The target was an antitoxin Xre/MbcA/ParS-like toxin-binding domain-containing protein, with this sequence: MTAINTASDPITQVHRQAVAAPLTEVAGLLQEVLSRRLTAFIAGVKDGKTVSRWANGEVTEIREHETEQRLRTAYEIAQLLLLHDSPQTVKAWFIGLNPQLDDRSPAEVIREGQLREALAAARAFVVGG

The starting antibody Fv, numbered sequentially along each chain, was this: VH: QVQLQESGPGLVKPSETLSLTCTVSGFSISGYFWHWVRQAPGKGLEWLGVINQFGFRKYNTPFTSRLTISVDTSKNQFSLKLSSVTAADTAVYYCARQEKRVFGHWGQGTLVTVSS VL: EIVLTQSPDFQSVTPKEKVTITCRASQSVSHYLHWYQQKPDQSPKLLIKHASTLESGIPSRFSGSGSGTDFTLTINSLEAEDAATYYCQQSSSMPLTFGQGTKLEIK

Structure prediction before any mutation:
């Protein structure tokens, strides 16, 4: 069997970037594409100022594992969708009804910790259209 | 537990704007989908529209020019405005929470009569 | 828009009898068909979700079946408290739509 070259595959590259990217880049992209309020909702933090502190480097680490997982999953999804879609389309995808997610929004699903389900829906969106 | 309650004027004059508020208790309104449904006296249920706090909204086709649904997260409320009303808009108005494609929680309903 | 047509519009029934209400969709809704009960002056109450799943707290005499375009609500041994109007509702696509309703009365 031939091993798949994961380094050149866009989906694998985006995943690696989501794991490795500094918090400033993760939060910076998300607040720009989704807004501070939506990013805070997805991460499960109360205040958009927390997102701003991540984005400008005032806070360099997230202590709560679940908050970091939500944030980095949202970043991975945003990067995947941005490969071929406008930031406006990406935000619309995060907030709209998603049939694959039982008519829940991807933002809600990530907030609730169903990270695999949200990522699968994003990958299906990229492949199908 | 989760409770929804409609409030607003029970009588509205023709050509004016019908305005209702749904107050949600026992559950945060943020990030979820909230619906309005109405029922004219002696008639069936009619879906009006849906909203979430981040800008998703969809209105049933006959209402797209007259209907506005909005969210106030600080008060844990969402609201309906229906402009240019006629007697045909007389109905009981319900708010409802979306729970994986179904309406598991409904408000008690409020009758709005459109009359001179 | 998906039109839901219920049959019958009205039925007068005797307690203990089996009652069957049908809902036909103008196009496939898969299993995204739900049933509500509404008594006079009350809000609708969810009975059956996703064609056949009984909502918590609903008596086992109620059941649902079907998929695609043809659906059935069954009340296996009618009780007096079941006198109400019953609505099917689809959530396959927007706009969300309801059937016209089936009113059950006690003879």
């Amino acid at each position: 069997m031939t091993a798949i070259n994961t380094a050149s595959d866009p989906i694998t590259q985006v995943h690696r970037q989501a794991v490795a990217a500094p918090l400033t880049e993760v939060a910076g992209l998300l607040q720009e594409v989704l807004s501070r309020r939506l990013t805070a909702f997805i991460a499960g933090v109360k205040d958009g100022k927390t997102v701003s502190r991540w984005a400008n480097g005032e806070v360099t680490e997230i202590r709560e594992h679940e908050t970091e997982q939500r944030l980095r999953t949202a970043y991975e999804i945003a990067q995947l969708l941005l490969l071929h879609d406008s930031p406006q389309t990406v935000k619309a995808w995060f907030i709209g009804l998603n049939p694959q997610l039982d008519d829940r929004s991807p933002a809600e699903v990530i907030r609730e910790g169903q990270l695999r389900e949200a990522l699968a829906a994003a990958r299906a969106f990229v492949v199908g259209g | 537990q989760v409770q929804l309650q409609e409030s607003g004027p029970g009588l509205v004059k023709p050509s004016e704007t019908l305005s209702l508020t749904c107050t949600v208790s026992g559950f945060s309104i943020s990030g979820y989908f909230w619906h309005w449904v109405r029922q004219a006296p002696g008639k069936g249920l009619e879906w009006l529209g849906v909203i979430n706090q981040f800008g998703f909204r969809k209105y049933n086709t006959p209402f797209t020019s007259r209907l506005t649904i909005s969210v106030d997260t600080s008060k844990n409320q969402f609201s309906l405005k229906l402009s240019s009303v006629t007697a045909a808009d007389t109905a009981v108005y319900y708010c409802a929470r979306q729970e994986k494609r179904v309406f598991g929680h409904w408000g008690q309903g409020t009758l709005v009569t459109v009359s001179s | 828009e998906i039109v839901l047509t219920q049959s019958p519009d009205f039925q007068s029934v005797t307690p203990k009898e089996k009652v069957t209400i049908t809902c036909r969709a103008s196009q496939s809704v898969s299993h995204y068909l739900h049933w509500y009960q509404q008594k006079p002056d009350q809000s609708p109450k969810l009975l059956i979700k996703h064609a056949s799943t009984l909502e918590s707290g609903i008596p086992s005499r109620f059941s649902g079946s079907g998929s695609g375009t043809d659906f059935t609500l069954t009340i296996n041994s009618l009780e007096a408290e079941d006198a109400a109007t019953y609505y099917c509702q689809q959530s396959s696509s927007m706009p969300l739509t309801f059937g016209q309703g089936t009113k059950l009365e006690i003879k």

Nothing here was measured; every structure and every outcome was a computed prediction.

## VL S91D

The first mutant, VL S91D, was predicted to perform worse against the target than the starting design, our initial baseline. The serine had only grazed target D103. An aspartate there put one negative charge beside another, so repulsion was the likely cost, and the serine stayed.

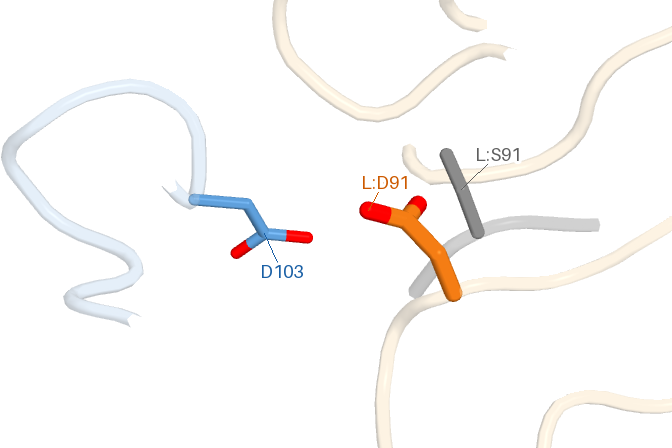
VL S91D beside target D103, with the old side chain in gray, the new one in orange and the target in blue. Here and below, any dashes link polar atoms that lie close in one sampled model; the text follows the consensus of the predictions, so the two can differ.

## VH K100G with VL H31S

Carrying VH K100G and VL H31S, the binder was expected to attach more firmly. The lysine had rested against target D102, whereas glycine only brushed target D102, D103 and R104. Next door, VH R101 gained a salt bridge to D102, perhaps because the lysine had left room. VL position 31 made no lasting contact before or after, although its contribution could not be separated. Both substitutions entered the baseline.

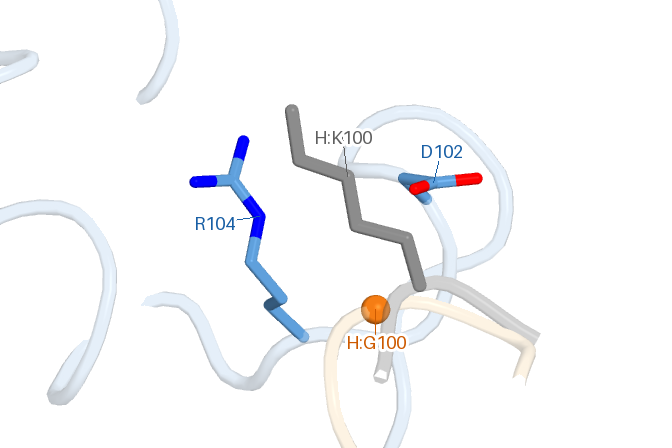
VH K100G with target D102 and R104.

## VH N52T/G55F

The computed verdict on VH N52T/G55F was greatly reduced binding. VH N52 had hydrogen-bonded to the backbone of target I95, a residue that VH G55 lightly touched. The mutant could not be placed reliably on the target. Threonine may have missed the hydrogen bond, or phenylalanine may have crowded a loop that needed glycine.

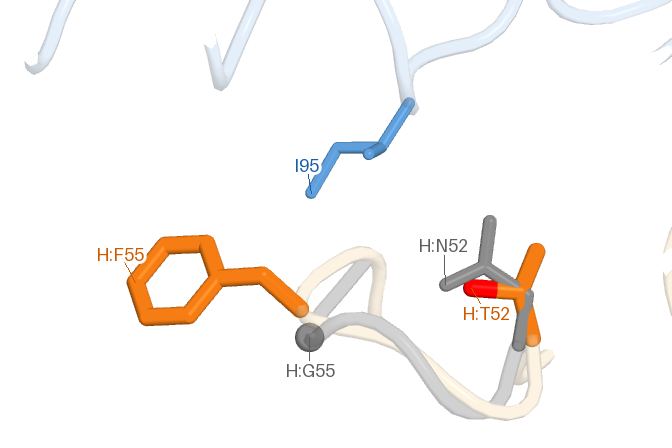
VH N52T/G55F laid onto the earlier design's pose, near target I95.

## VH G31A/F54N

The VH G31A/F54N form was predicted to perform far worse than the baseline. VH F54 had nestled against target R37, L38, F41 and I95, while VH G31 only skimmed target F41 and S105. No dependable pose emerged. Trading a ring for a small polar group on that largely hydrophobic patch was the natural suspect, though the alanine could have contributed.

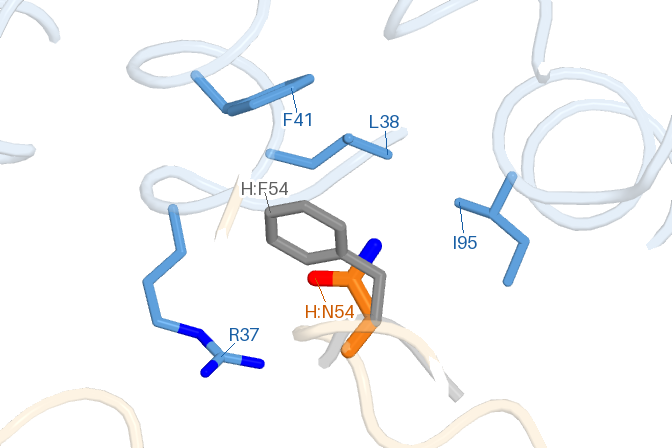
VH F54N laid onto the earlier design's pose, among target R37, L38, F41 and I95.

## VH Q98R/G100K

With VH Q98R/G100K, the modelled binder attached much less firmly. Arginine replaced glutamine's hydrogen bond to the backbone of target D103 with packing and a salt bridge to that residue. But as lysine returned to target D102, VH R101 lost its salt bridge there. VH Y32 also lost its packing against target F41, and VH F33 against target G96. The new charge pair apparently could not cover those losses.

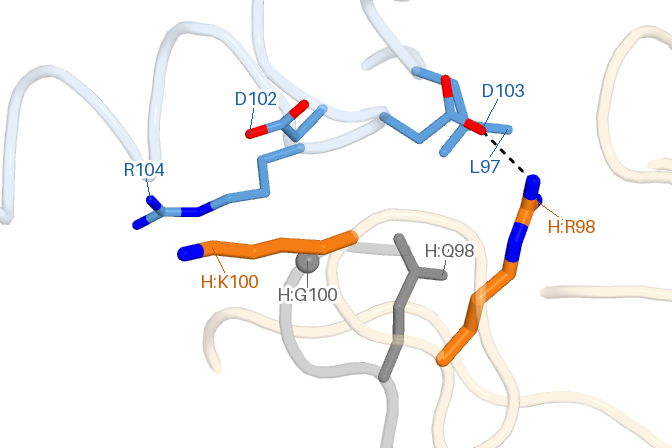
VH Q98R/G100K with target L97, D102, D103 and R104.

## VH Q53E

For VH Q53E, the predicted verdict was improved binding. Glutamine had scarcely touched target R37, and glutamate formed a salt bridge with it. This was a clean comparison: a single substitution, nearly the same shape, and a new negative charge facing a positive one. Charge pairing most likely explained the gain, and VH E53 joined the baseline.

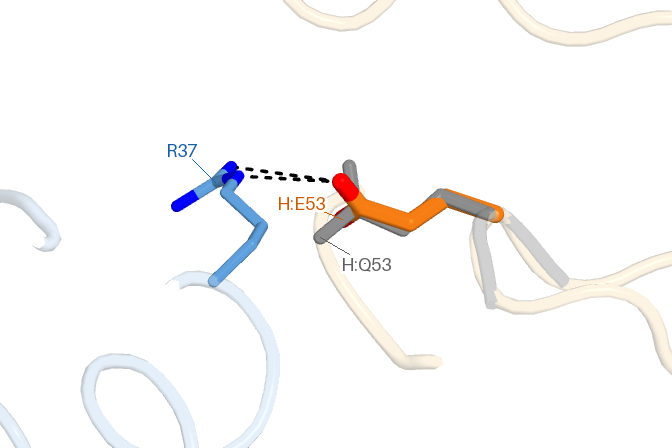
VH Q53E beside target R37.

## VH Q98R with VL Y32N

The mutant combining VH Q98R and VL Y32N was computed to perform on a par with the baseline, and was not kept. Arginine again traded the backbone hydrogen bond for packing and a salt bridge with target D103, while VL H50 lost a hydrogen bond to target D102. VL position 32 had no consistent contact either way. This hinted that the restored VH K100 had hurt the earlier arginine mutant, although the two differed elsewhere too.

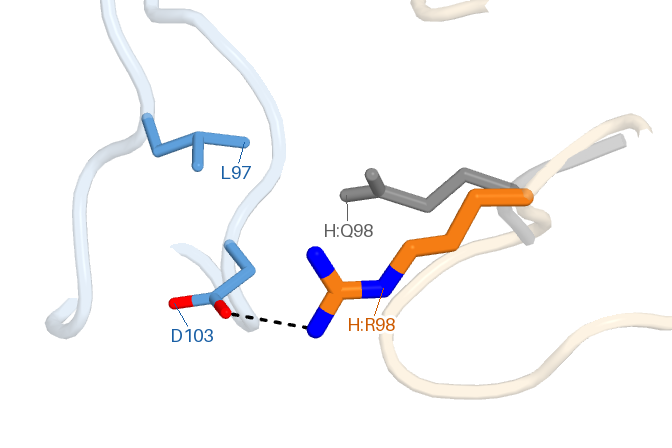
VH Q98R with target L97 and D103.

## VH F54S with VL S91F

Bearing VH F54S and VL S91F, the binder was expected to hold far less firmly, and its position on the target became uncertain. Serine removed the ring that had lain against target R37, L38, F41 and I95, while the VL substitution added bulk where a serine had just reached target D103. Either could have done harm, but VH F54 had now been replaced in two large predicted losses.

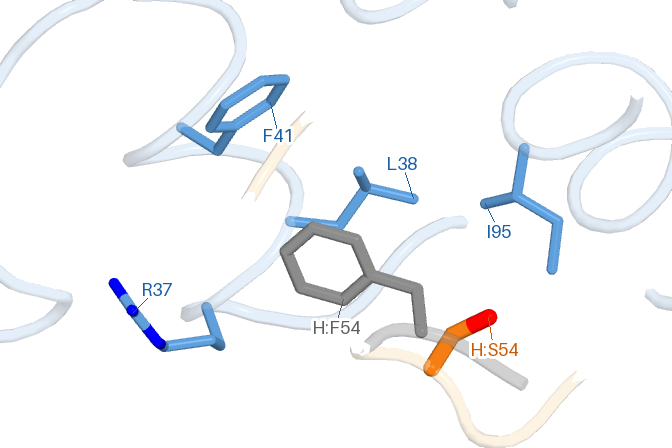
VH F54S superimposed on the earlier design's pose, with target R37, L38, F41 and I95.

## VH F54V

The verdict on VH F54V was sharply reduced predicted binding, with no trustworthy pose. This time the position was changed alone. Valine is hydrophobic, but short and branched, so greasiness was apparently not enough. Covering the target patch from R37 to I95 seemed to require phenylalanine's reach or its flat face.

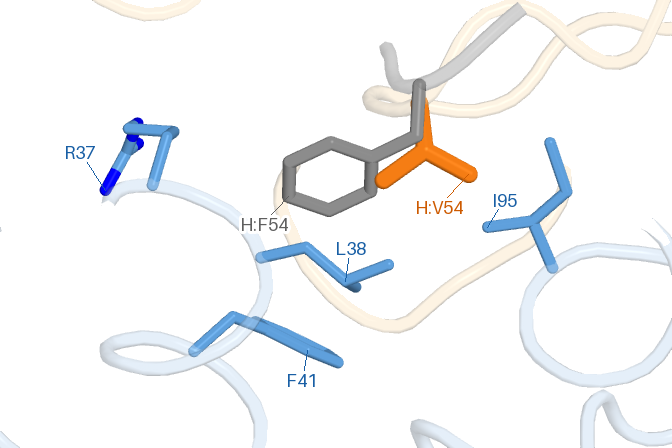
VH F54V laid onto the earlier design's pose, facing target R37, L38, F41 and I95.

## VH G100H/R101Y

Against the target, the modelled VH G100H/R101Y form performed far worse than the baseline. VH R101 had hydrogen-bonded to the backbone of target P99 and formed salt bridges with target D102 and D103. The mutant gave no convincing pose, but tyrosine plainly could not supply that positive charge. Histidine may also have crowded the space that glycine had left open.

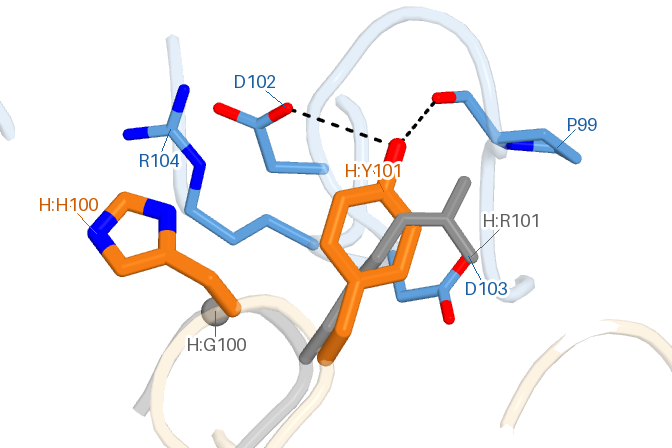
VH G100H/R101Y with target P99, D102, D103 and R104.

## VH S30Y

Carrying VH S30Y, the binder was predicted to attach much less firmly. Serine had hardly met target F41, whereas tyrosine packed against target F41 and R37 and hydrogen-bonded to the R37 backbone. VL H50 lost its hydrogen bond to target D102, but that had happened before without a net penalty. The contacts did not explain so large a drop.

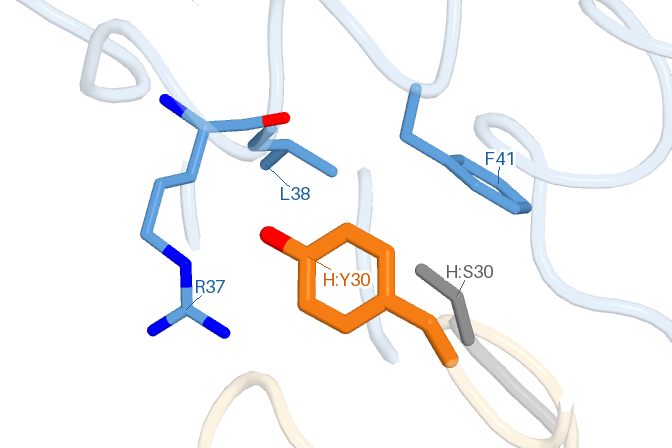
VH S30Y with target R37, L38 and F41.

## VH S30I/R101K

The computed verdict on VH S30I/R101K was reduced binding. Isoleucine gained packing against target F41. Lysine still lay against target D102 and D103 and kept the D103 salt bridge, but lost the D102 bridge and the hydrogen bond to target P99. Hydrogen bonds from VH Y32 to target E112 and from VL H50 to target D102 also disappeared. Arginine's broad, forked tip probably served more partners than lysine could, though neither substitution was tested alone.

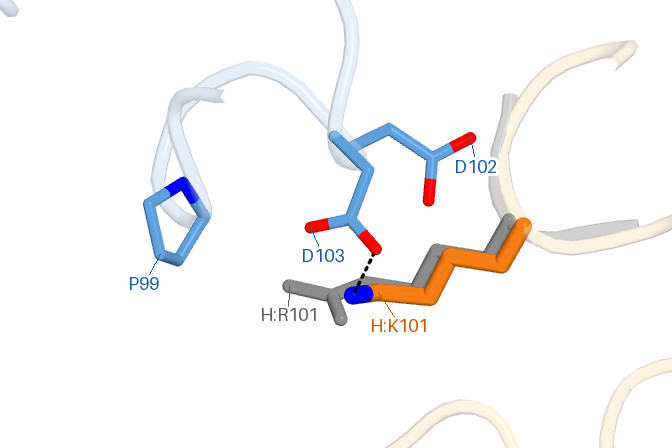
VH R101K with target P99, D102 and D103.

## VH E53D/Q98K

The VH E53D/Q98K form was predicted to outperform the baseline. The shorter aspartate kept the salt bridge to target R37 and added a backbone hydrogen bond with it. Lysine exchanged glutamine's hydrogen bond to the backbone of target D103 for a salt bridge, while VL H50 lost its hydrogen bond to target D102. Both substituted positions now faced opposite charges, and either or both could have supplied the gain. The pair became part of the baseline.

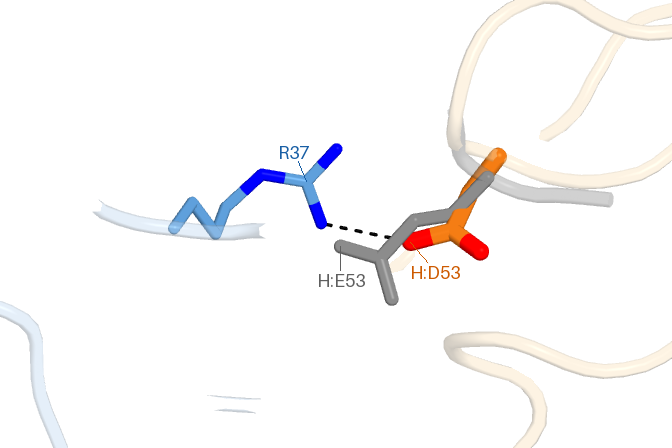
VH E53D beside target R37.

## VH F54W

With VH F54W, the expected attachment was far weaker. Tryptophan lay against target R37, L38, F41 and I95, just as phenylalanine had, so the contacts alone offered no explanation. Perhaps the larger ring fitted awkwardly. Taken with the valine mutant, this suggested a site particular about size and shape.

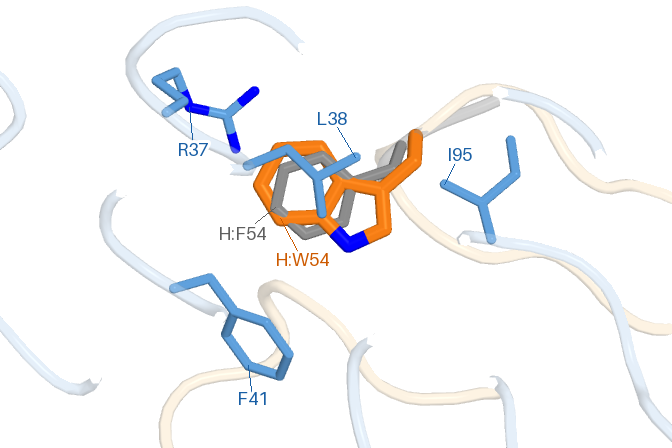
VH F54W among target R37, L38, F41 and I95.

## VH D53L

For VH D53L, the prediction was greatly reduced binding, and no reliable pose was found. Leucine branches much like aspartate but has no charge to offer target R37. Neutral glutamine had been tolerated here earlier, so placing a hydrophobic group at a polar site may have added to the cost of losing the salt bridge.

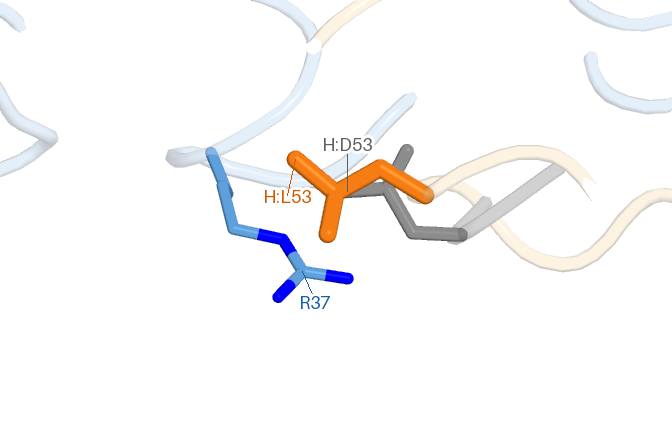
VH D53L near target R37.

## VH F33T/V50Y

The VH F33T/V50Y mutant was computed to fare far worse than the baseline, and its placement was unresolved. VH F33 had spread across target G96, L97, R104 and S105, while VH V50 had no persistent target contact. Threonine probably covered less of that surface, and tyrosine may have disturbed the neighbouring binder loops. The two effects could not be separated.

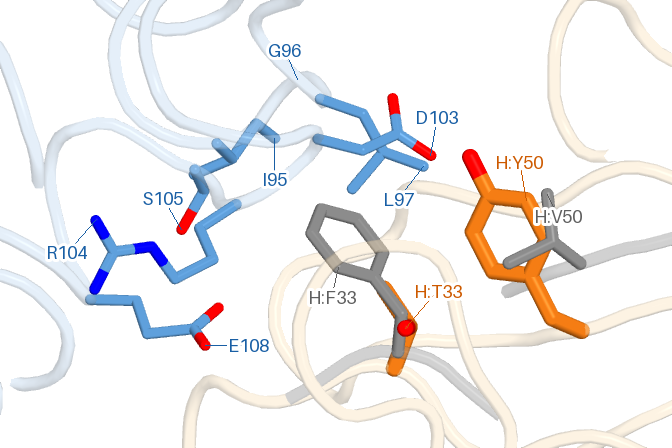
VH F33T/V50Y with target I95, G96, L97, D103, R104, S105 and E108.

## VH F56Y

Carrying VH F56Y, the binder was predicted to attach about as firmly as before. Both rings rested on target G96 and L97, so the added hydroxyl seemed to be accommodated without contributing anything. The baseline kept its phenylalanine.

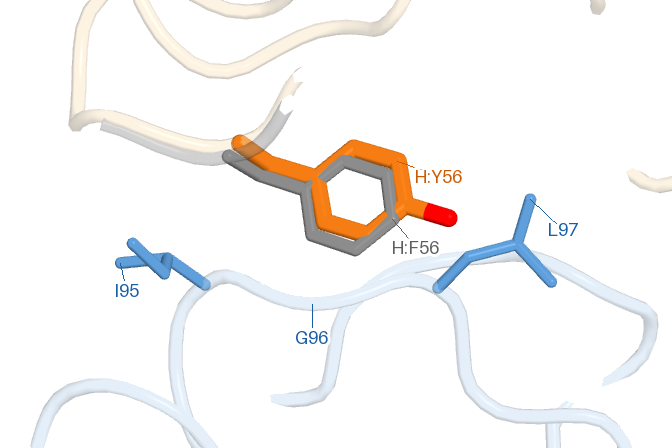
VH F56Y with target I95, G96 and L97.

## The overall best design

The best design carried VH Q53D/Q98K/K100G and VL H31S. Its predicted binding was far better than that of the starting design, and its interface was modelled with confidence.

Its sequence was: VH: QVQLQESGPGLVKPSETLSLTCTVSGFSISGYFWHWVRQAPGKGLEWLGVINDFGFRKYNTPFTSRLTISVDTSKNQFSLKLSSVTAADTAVYYCARKEGRVFGHWGQGTLVTVSS VL: EIVLTQSPDFQSVTPKEKVTITCRASQSVSSYLHWYQQKPDQSPKLLIKHASTLESGIPSRFSGSGSGTDFTLTINSLEAEDAATYYCQQSSSMPLTFGQGTKLEIK

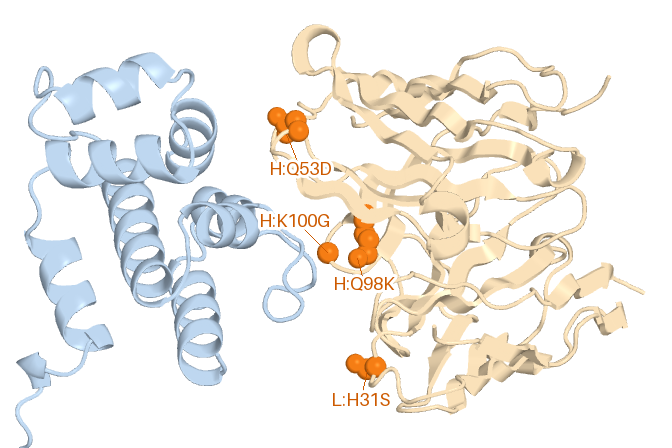
The whole final complex, with the target in pale blue, the binder in pale orange and the side chains that differ from the start as orange spheres.

So what did this target want from a binder? First, the predictions favored matching its charges. Target R37 was best met by an acid at VH 53. The acidic target pair D102 and D103 was best met by arginine at VH 101, with glycine beside it at VH 100 and lysine at VH 98, although each of those three positions was only changed alongside another.

Second, they favored aromatic rings of a fitting size. Phenylalanine at VH 54, against target R37, L38, F41 and I95, beat both smaller and larger replacements. VH F33 and VH F56 covered target G96 and L97, and tyrosine served about equally at VH 56. The interface was completed by VH N52 bonding to the backbone of target I95, VH Y32 against target F41 and E108, and VL M94 against target L97.

Finally, the predictions argued against an acid at VL 91 near target D103, leucine at VH 53, and bulky side chains at VH 30 or, less certainly, VH 100. Extra contacts alone were no guarantee of a gain: the favored designs kept the aromatic core intact and paired opposite charges around it.